Designing a nanobody against an anti-sigma factor antagonist

How can a nanobody's loops cover a greasy, mostly helical surface while satisfying the polar groups scattered around it? That is the problem posed by this site on an anti-sigma factor antagonist from Pseudomonadota. Burying nonpolar side chains is generally favorable, but a polar group taken out of water needs a new partner. All structures here are computed, and every verdict on binding is a prediction drawn from the modeled interface, not a measurement.

Target sequence: MALEIIHHPEKKELTVRISGRFDFSVHQDFRKTTEWDQNTVKTINVDLRHTEYMDSSALGMLLILRDKMNNDQSAIRLMNANPEVKKILEIANFQKLFTLVP

Starting nanobody: EVQLVESGGGLVQAGGSLRLFCAASGFEVQYSVMAWLRQAPGKRREWVATIGLLAETEYADSVKDRFTISRDNAKNTVSLQMNSLKPEDTAIYFCARSDWYGPATEVSDFDYWGQGTQVTVSS

Co-folded model of the target and the binder:
């Protein structure tokens, strides 16, 4: 499973785990991350620990998610990116738009 | 409000060059999938070139190696350099933005459009 969604209702958190390729192939599953109730999710953790590849489409999907969180930089954490994925995020200046967590 | 305003069109001799500009407001081009499309007289609108979030580019076969899409993030503009122009390049050229970040190489992939700028290539 390339994309997994884990809801932590007691913390009002959603964890999105992306394994392998984070590209347009996961867009339908990624849209499910935008289908929450505003009272049940305040923070989204995007766990990139097992993400091996990330492209322009993935950056766009993250921007859509940020728009759903009212462009709040602290509401979305991009976590555990390997050096290659981290470089892509930094080239795109995503450290200005998201919270990057090593 | 999203706005796209094209400029730089005009009349040029075959073999000549033109550079088109698209000024964007209401959003940042660096975080968007941007494209140029065109509509020749009596024809359907067709895709020309796309530039993505990592500055990766794609071109229609008919313009490849002659046209170059680029962007200027500081000025919030997208450009189309058109070289070796042919009469069949005559069209209204539109700047467009996609709200979705998948492959964007078809007219239906784009959600916002400028008014267009006329390019006429005479023989």

Numbering is sequential along each chain, with no antibody scheme. Mutations are always in the nanobody, whose binding loops are CDR1, CDR2 and CDR3. Each candidate is made from the running best and compared with it.

1. Q: What do Y31->F and S32->A in CDR1 do together with W100->P in CDR3? Y31 rests on target L63, F94 and L97, S32 has no lasting contact, and W100 meets target F24. A: They are predicted to improve binding and are carried forward. F31 lies against target N93, F94 and L97, A32 stays free, and P100 settles on target G60 and I64. Compact proline may suit the helix surface at a glycine, though no single mutation can be credited.

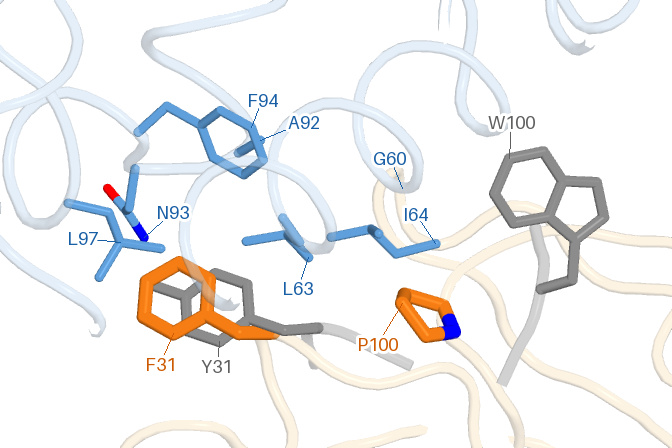
Y31->F and W100->P near target G60, I64, F94 and L97, with old side chains gray, new ones orange and target residues blue. Here and below, any dashes link polar atoms that lie close in one sampled model; only those that persist from model to model count as bonds in the text.

2. Q: Does E58->R matter, at a CDR2 position with no steady hold on the target? A: It brings a predicted gain and joins the running best. R58 makes no steady contact either, so contacts do not explain the effect of this charge reversal.

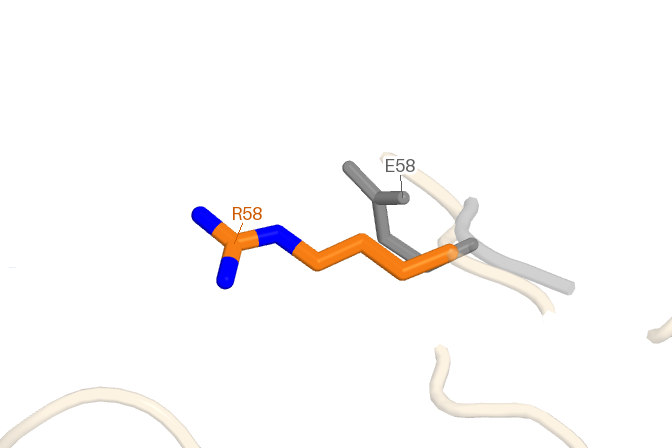
E58->R, with no target residue near enough to draw.

3. Q: What comes of L53->F in CDR2 with D99->Y and G102->N in CDR3? L53 touches target L59 and L63 and forms a backbone hydrogen bond to target S56. D99 and G102 only graze target I64 and F24, respectively. A: The predicted loss is large, and the mutations are dropped. The complex cannot be modeled reliably. All three side chains grow, so crowding is one possible cause.

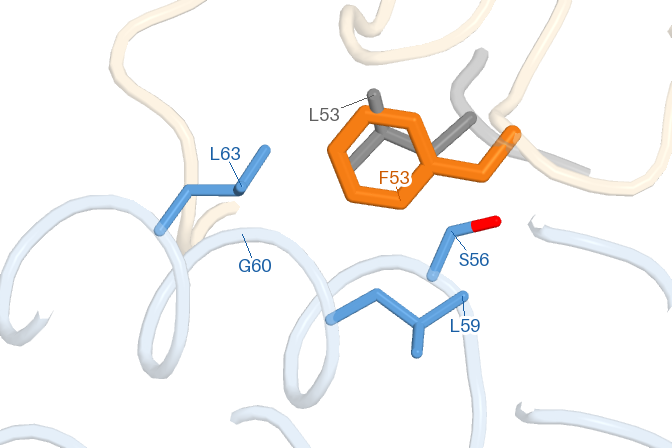
L53->F beside target S56, L59, G60 and L63.

4. Q: How do L53->I, P100->L and Y101->W fare? On the target, L53 meets S56, L59 and L63, P100 covers G60, and Y101 leans on M61 and I64. A: They are predicted to impair binding severely, so the running best stands. No trustworthy arrangement emerges. The replacements are all hydrophobic, which suggests that shape matters as well as greasiness.

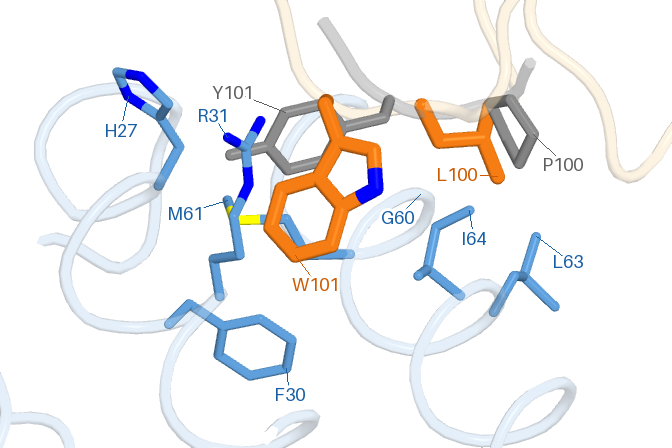
Y101->W and P100->L beside target G60, M61, L63 and I64.

5. Q: What about F31->I alone, replacing the ring against target N93, F94 and L97? A: A large predicted loss rules it out. The nanobody's placement becomes uncertain, perhaps because a shorter, branched side chain cannot cover this patch as a flat aromatic ring does.

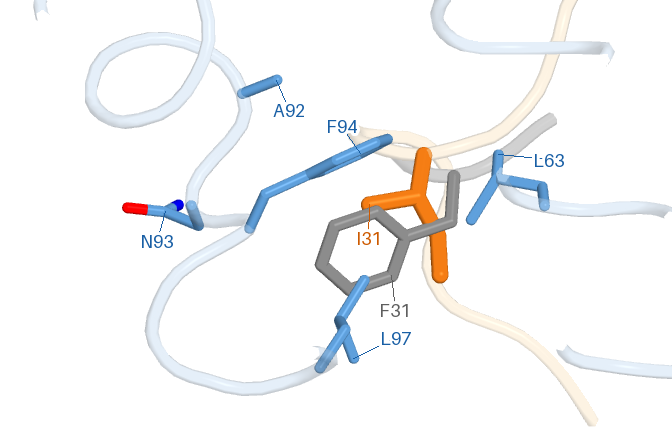
F31->I near target N93, F94 and L97.

6. Q: What happens when Y101->S and G102->Y shift a tyrosine along CDR3? Y101 touches target M61 and I64, while G102 just brushes target F24. A: Predicted binding improves, and both are kept. S101 hydrogen-bonds to target H27, makes a backbone hydrogen bond to target S57 and touches target M61. Y102 lies against target F24 and H27. The ring contacts and the polar bonds may both contribute.

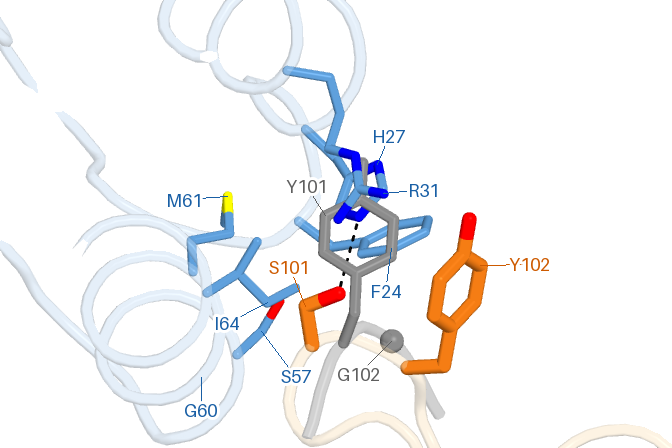
Y101->S and G102->Y near target F24, H27, S57 and M61.

7. Q: What follows from D99->Y, S101->I and D111->G, all in CDR3? D99 skims target R31 and I64, S101 engages target H27, S57 and M61, and D111 has no regular partner. A: Predicted binding is about unchanged, and the running best stays. Y99 and G111 make no steady contact, I101 grazes target I64, and nanobody Y102 leaves target F24 and H27. The contacts do not show why these losses cost so little.

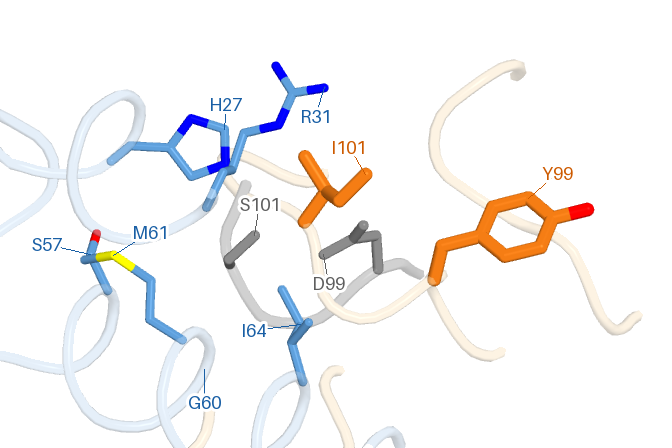
S101->I and D99->Y near target H27, R31, M61 and I64.

8. Q: What does P100->F do where proline sits on target G60, L63 and I64? A: It is predicted to impair binding and is set aside. F100 touches the same residues, but nanobody S101 loses its bond to target H27 and its contact with target M61. Nanobody Y102 trades target H27 for S57. The larger ring probably displaces its neighbors in the loop.

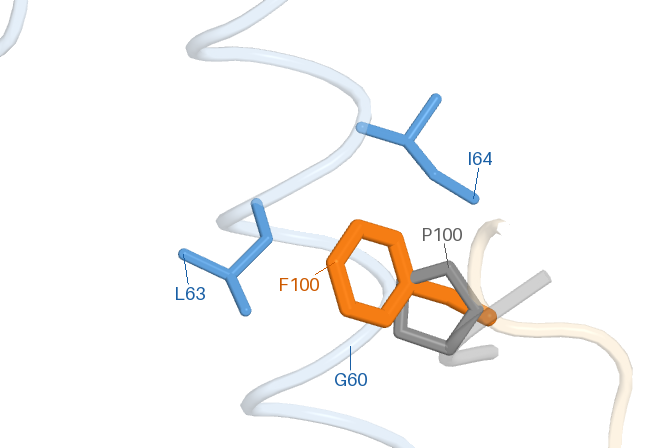
P100->F beside target G60, L63 and I64.

9. Q: How do F31->S and the CDR2 mutation L54->R turn out? F31 covers target N93, F94, K96 and L97, and L54 nestles among target S56, L59, I88 and I91. A: The pair gives a large predicted loss and is discarded. No dependable complex is found, plausibly because polar side chains now face two largely nonpolar patches.

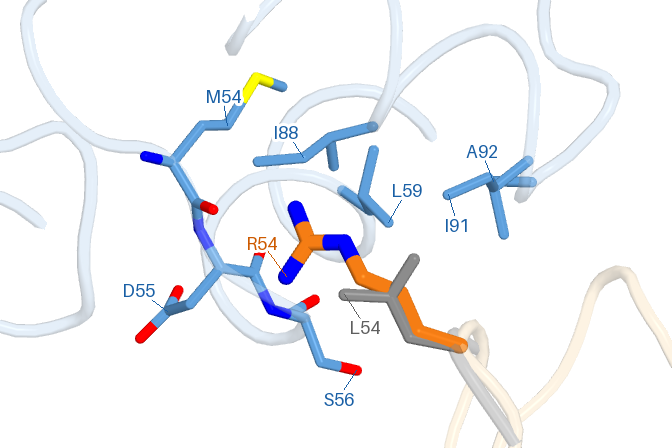
L54->R near target L59, I88 and I91, with the variant laid onto the earlier design's pose.

10. Q: What if F31->Y and Y102->G restore two starting residues? F31 lies along target N93, F94, K96 and L97, and Y102 against target F24 and H27. A: The result is a predicted loss, and neither is kept. Y31 hydrogen-bonds to the backbone of target N93 and touches N93 and L97, but gives up F94 and K96. G102 scarcely reaches target F24. Lost packing at either position may outweigh the new bond.

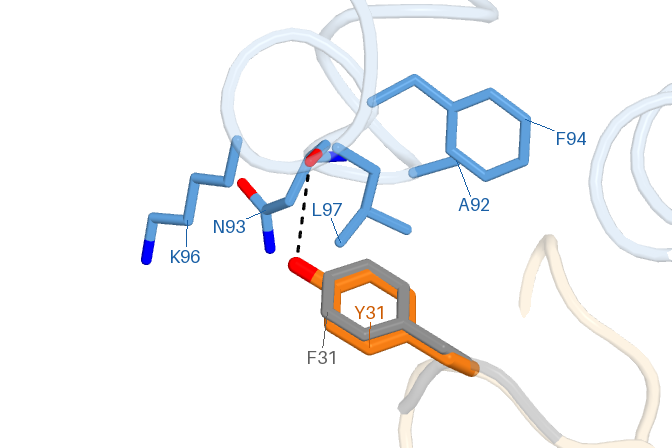
F31->Y beside target N93, F94, K96 and L97.

11. Q: What is the effect of L54->N, P100->A and Y102->T? On the target, L54 contacts S56, L59, I88 and I91, P100 contacts G60, L63 and I64, and Y102 contacts F24 and H27. A: Predicted binding falls sharply, leaving the running best in place. The model gives no reliable fit. Each mutation removes nonpolar surface, a likely shared cause.

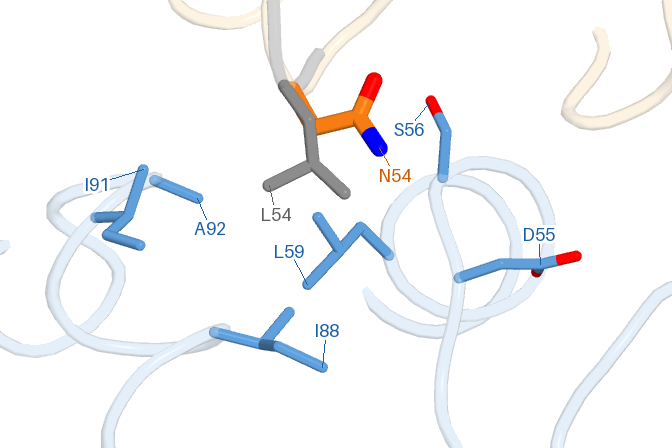
L54->N near target S56, L59, I88 and I91, with the variant placed on the earlier design's pose.

12. Q: Does S108->G make a difference, at a CDR3 serine without a steady target partner? A: There is essentially no predicted change, and serine stays. G108 also lacks a partner, so this side chain probably contributes little.

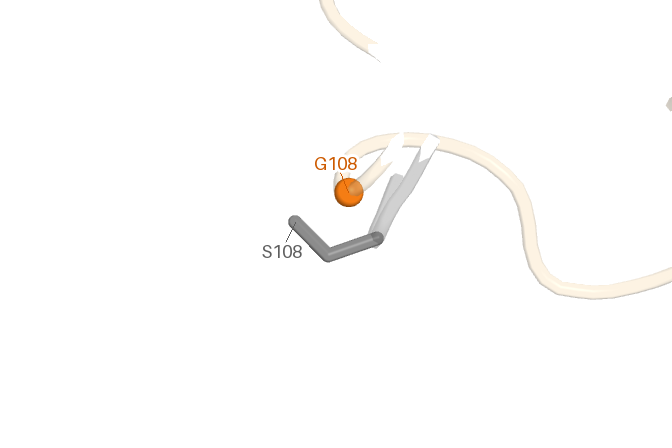
S108->G, with no target residue within drawing range.

13. Q: What do L53->Y, L54->N and S101->D bring? Between them the leucines cover target S56, L59, L63, I88 and I91, while S101 engages target H27, S57 and M61. A: They are predicted to impair binding greatly and are rejected. With no credible structure the cause is uncertain, but disrupted leucine packing and a partly buried charge are both plausible.

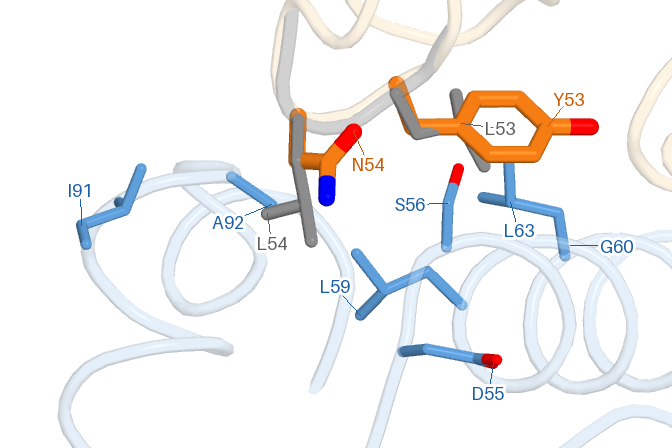
L53->Y and L54->N near target S56, L59, L63 and I91, with the variant overlaid on the earlier design's pose.

14. Q: How does E56->D in CDR2 combine with S101->Y? E56 hydrogen-bonds to target S56, and S101 bonds to target H27 and S57 and touches M61. A: A large predicted loss follows, and the running best holds. D56 keeps the bond to target S56. Y101 lies on target G60, L63 and I64 and hydrogen-bonds to D67, while nanobody Y102 loses target H27. These exchanges do not readily explain so large a drop.

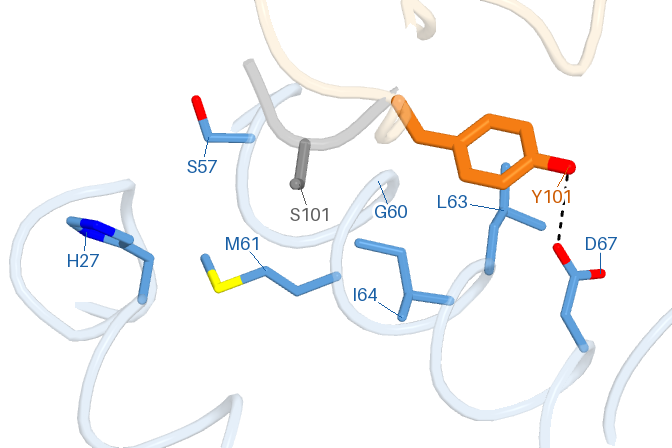
S101->Y near target H27, G60, L63, I64 and D67.

15. Q: What about P100->I with S101->Y? P100 rests on target G60, L63 and I64, and S101 meets target H27, S57 and M61. A: Binding is predicted to suffer badly, and the pair is dropped. The model cannot place the nanobody with confidence. Exchanging rigid proline and small serine for bulkier residues may reshape the loop.

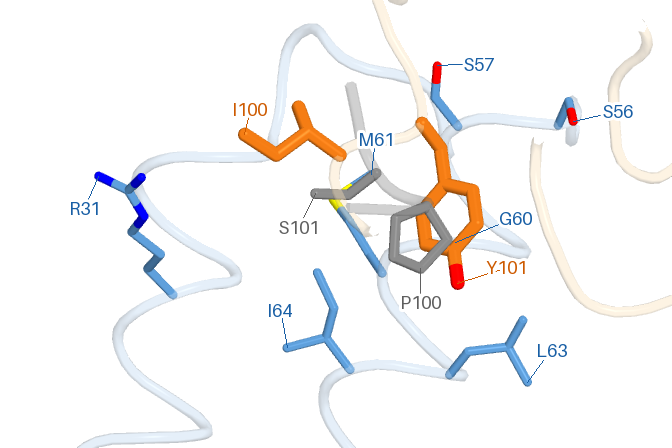
S101->Y and P100->I near target G60, M61, L63 and I64.

16. Q: Where does F31->Y with S101->Y lead? F31 touches target N93, F94, K96 and L97, and S101 reaches target H27, S57 and M61. A: It leads to a large predicted loss, so neither is adopted. Y31 retains only target F94 and L97. Y101 spreads over target F24, H27, G60, M61 and I64, and nanobody Y102 loses target H27. Reduced CDR1 packing and the missing serine bonds may both count.

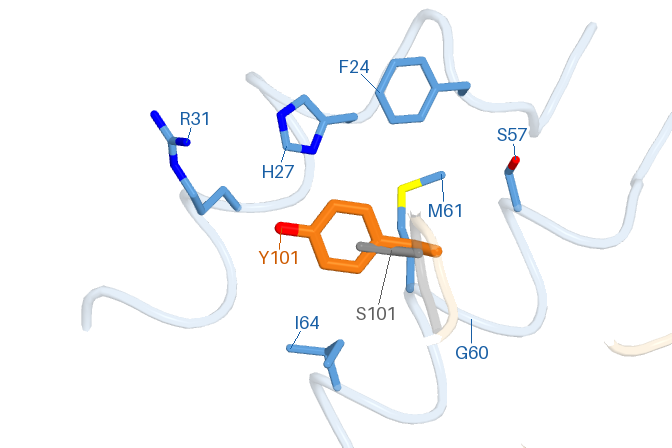
S101->Y near target F24, H27, G60, M61 and I64.

17. Q: What results from F31->D, L53->M and D99->K? On the target, F31 covers N93, F94, K96 and L97, L53 meets S56, L59 and L63, and D99 brushes R31 and I64. A: The predicted loss is severe, and the running best is unchanged. No convincing complex appears. A carboxylate facing target F94 and L97 is a likely liability, though its effect is not isolated.

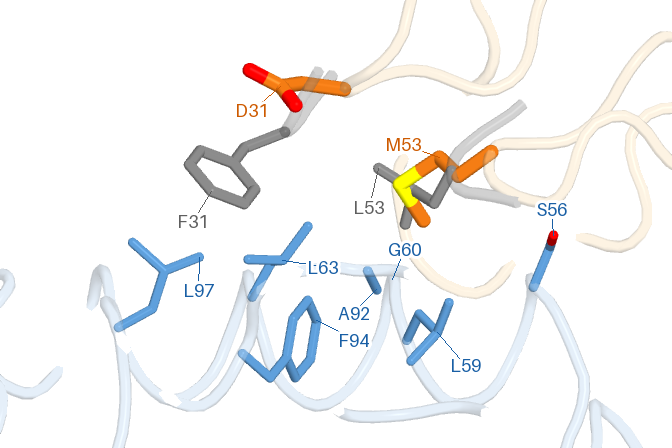
L53->M and F31->D near target L59, L63, F94 and L97.

18. Q: How does D99->Y fare with S101->Y? D99 lightly touches target R31 and I64, while S101 bonds to target H27 and S57 and rests on M61. A: The pair is predicted to improve binding and is kept. Y101 lies across target G60, L63, I64 and D67 and hydrogen-bonds to D67. Y99 has no steady contact, and nanobody P100 gives up target G60 and L63. Ring packing capped by a hydrogen bond may help, but candidate 14 has similar contacts with a large predicted loss, so they cannot be the whole explanation.

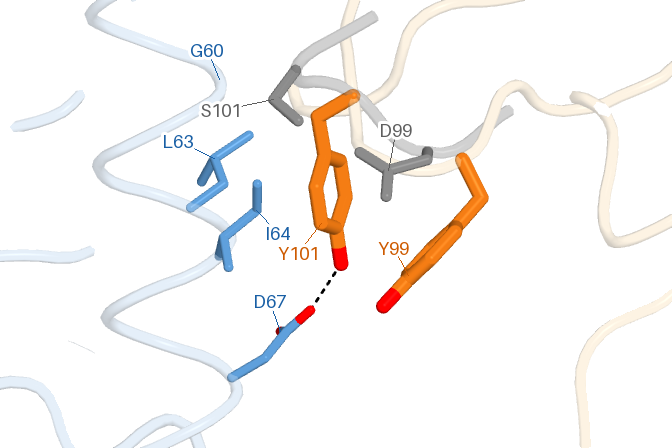
S101->Y and D99->Y near target G60, L63, I64 and D67, with the old binder laid onto the new pose.

Candidate 18 is the overall best, with a confidently modeled interface and a large predicted gain over the start. It carries Y31->F, S32->A, E58->R, D99->Y, W100->P and G102->Y, and position 101 is back to its original tyrosine.

Final nanobody: EVQLVESGGGLVQAGGSLRLFCAASGFEVQFAVMAWLRQAPGKRREWVATIGLLAETRYADSVKDRFTISRDNAKNTVSLQMNSLKPEDTAIYFCARSYPYYPATEVSDFDYWGQGTQVTVSS

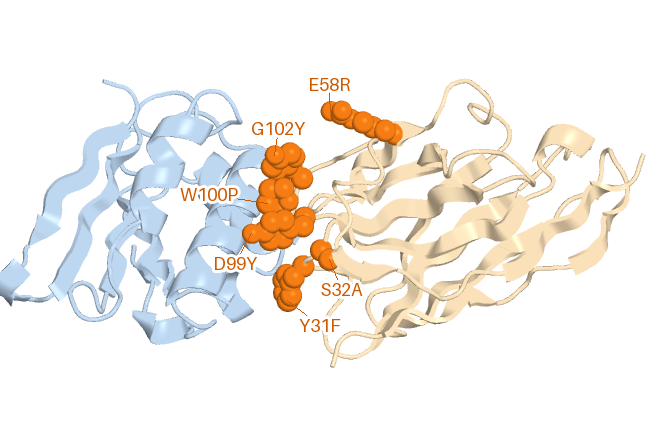
The whole final complex, with the target pale blue, the binder pale orange and side chains that differ from the start as orange spheres.

The predictions favor closely fitted nonpolar side chains from all three loops, accompanied by hydrogen bonds. In CDR1 they favor phenylalanine at 31, against target N93, F94, K96 and L97, with nanobody Q30 bonding to target N93. In CDR2 they favor leucines at 53 and 54 over target L59, L63 and I88, although these are only ever replaced alongside other mutations. Nanobody L53 and E56 also hydrogen-bond to target S56.

In CDR3 the favored arrangement has compact P100 on target I64, aromatic Y102 on target F24, and Y101 stretching along the helix to target D67. Position 101 depends on context: serine also serves, and tyrosine appears in both predicted gains and large predicted losses. Arginine at nanobody position 58 is favored without any steady contact.

The predictions argue most directly against isoleucine at nanobody position 31 and phenylalanine at 100. Combined mutations also suggest avoiding polar or charged replacements at 31 and 54, a different shape at 53, and removal of the ring at 102.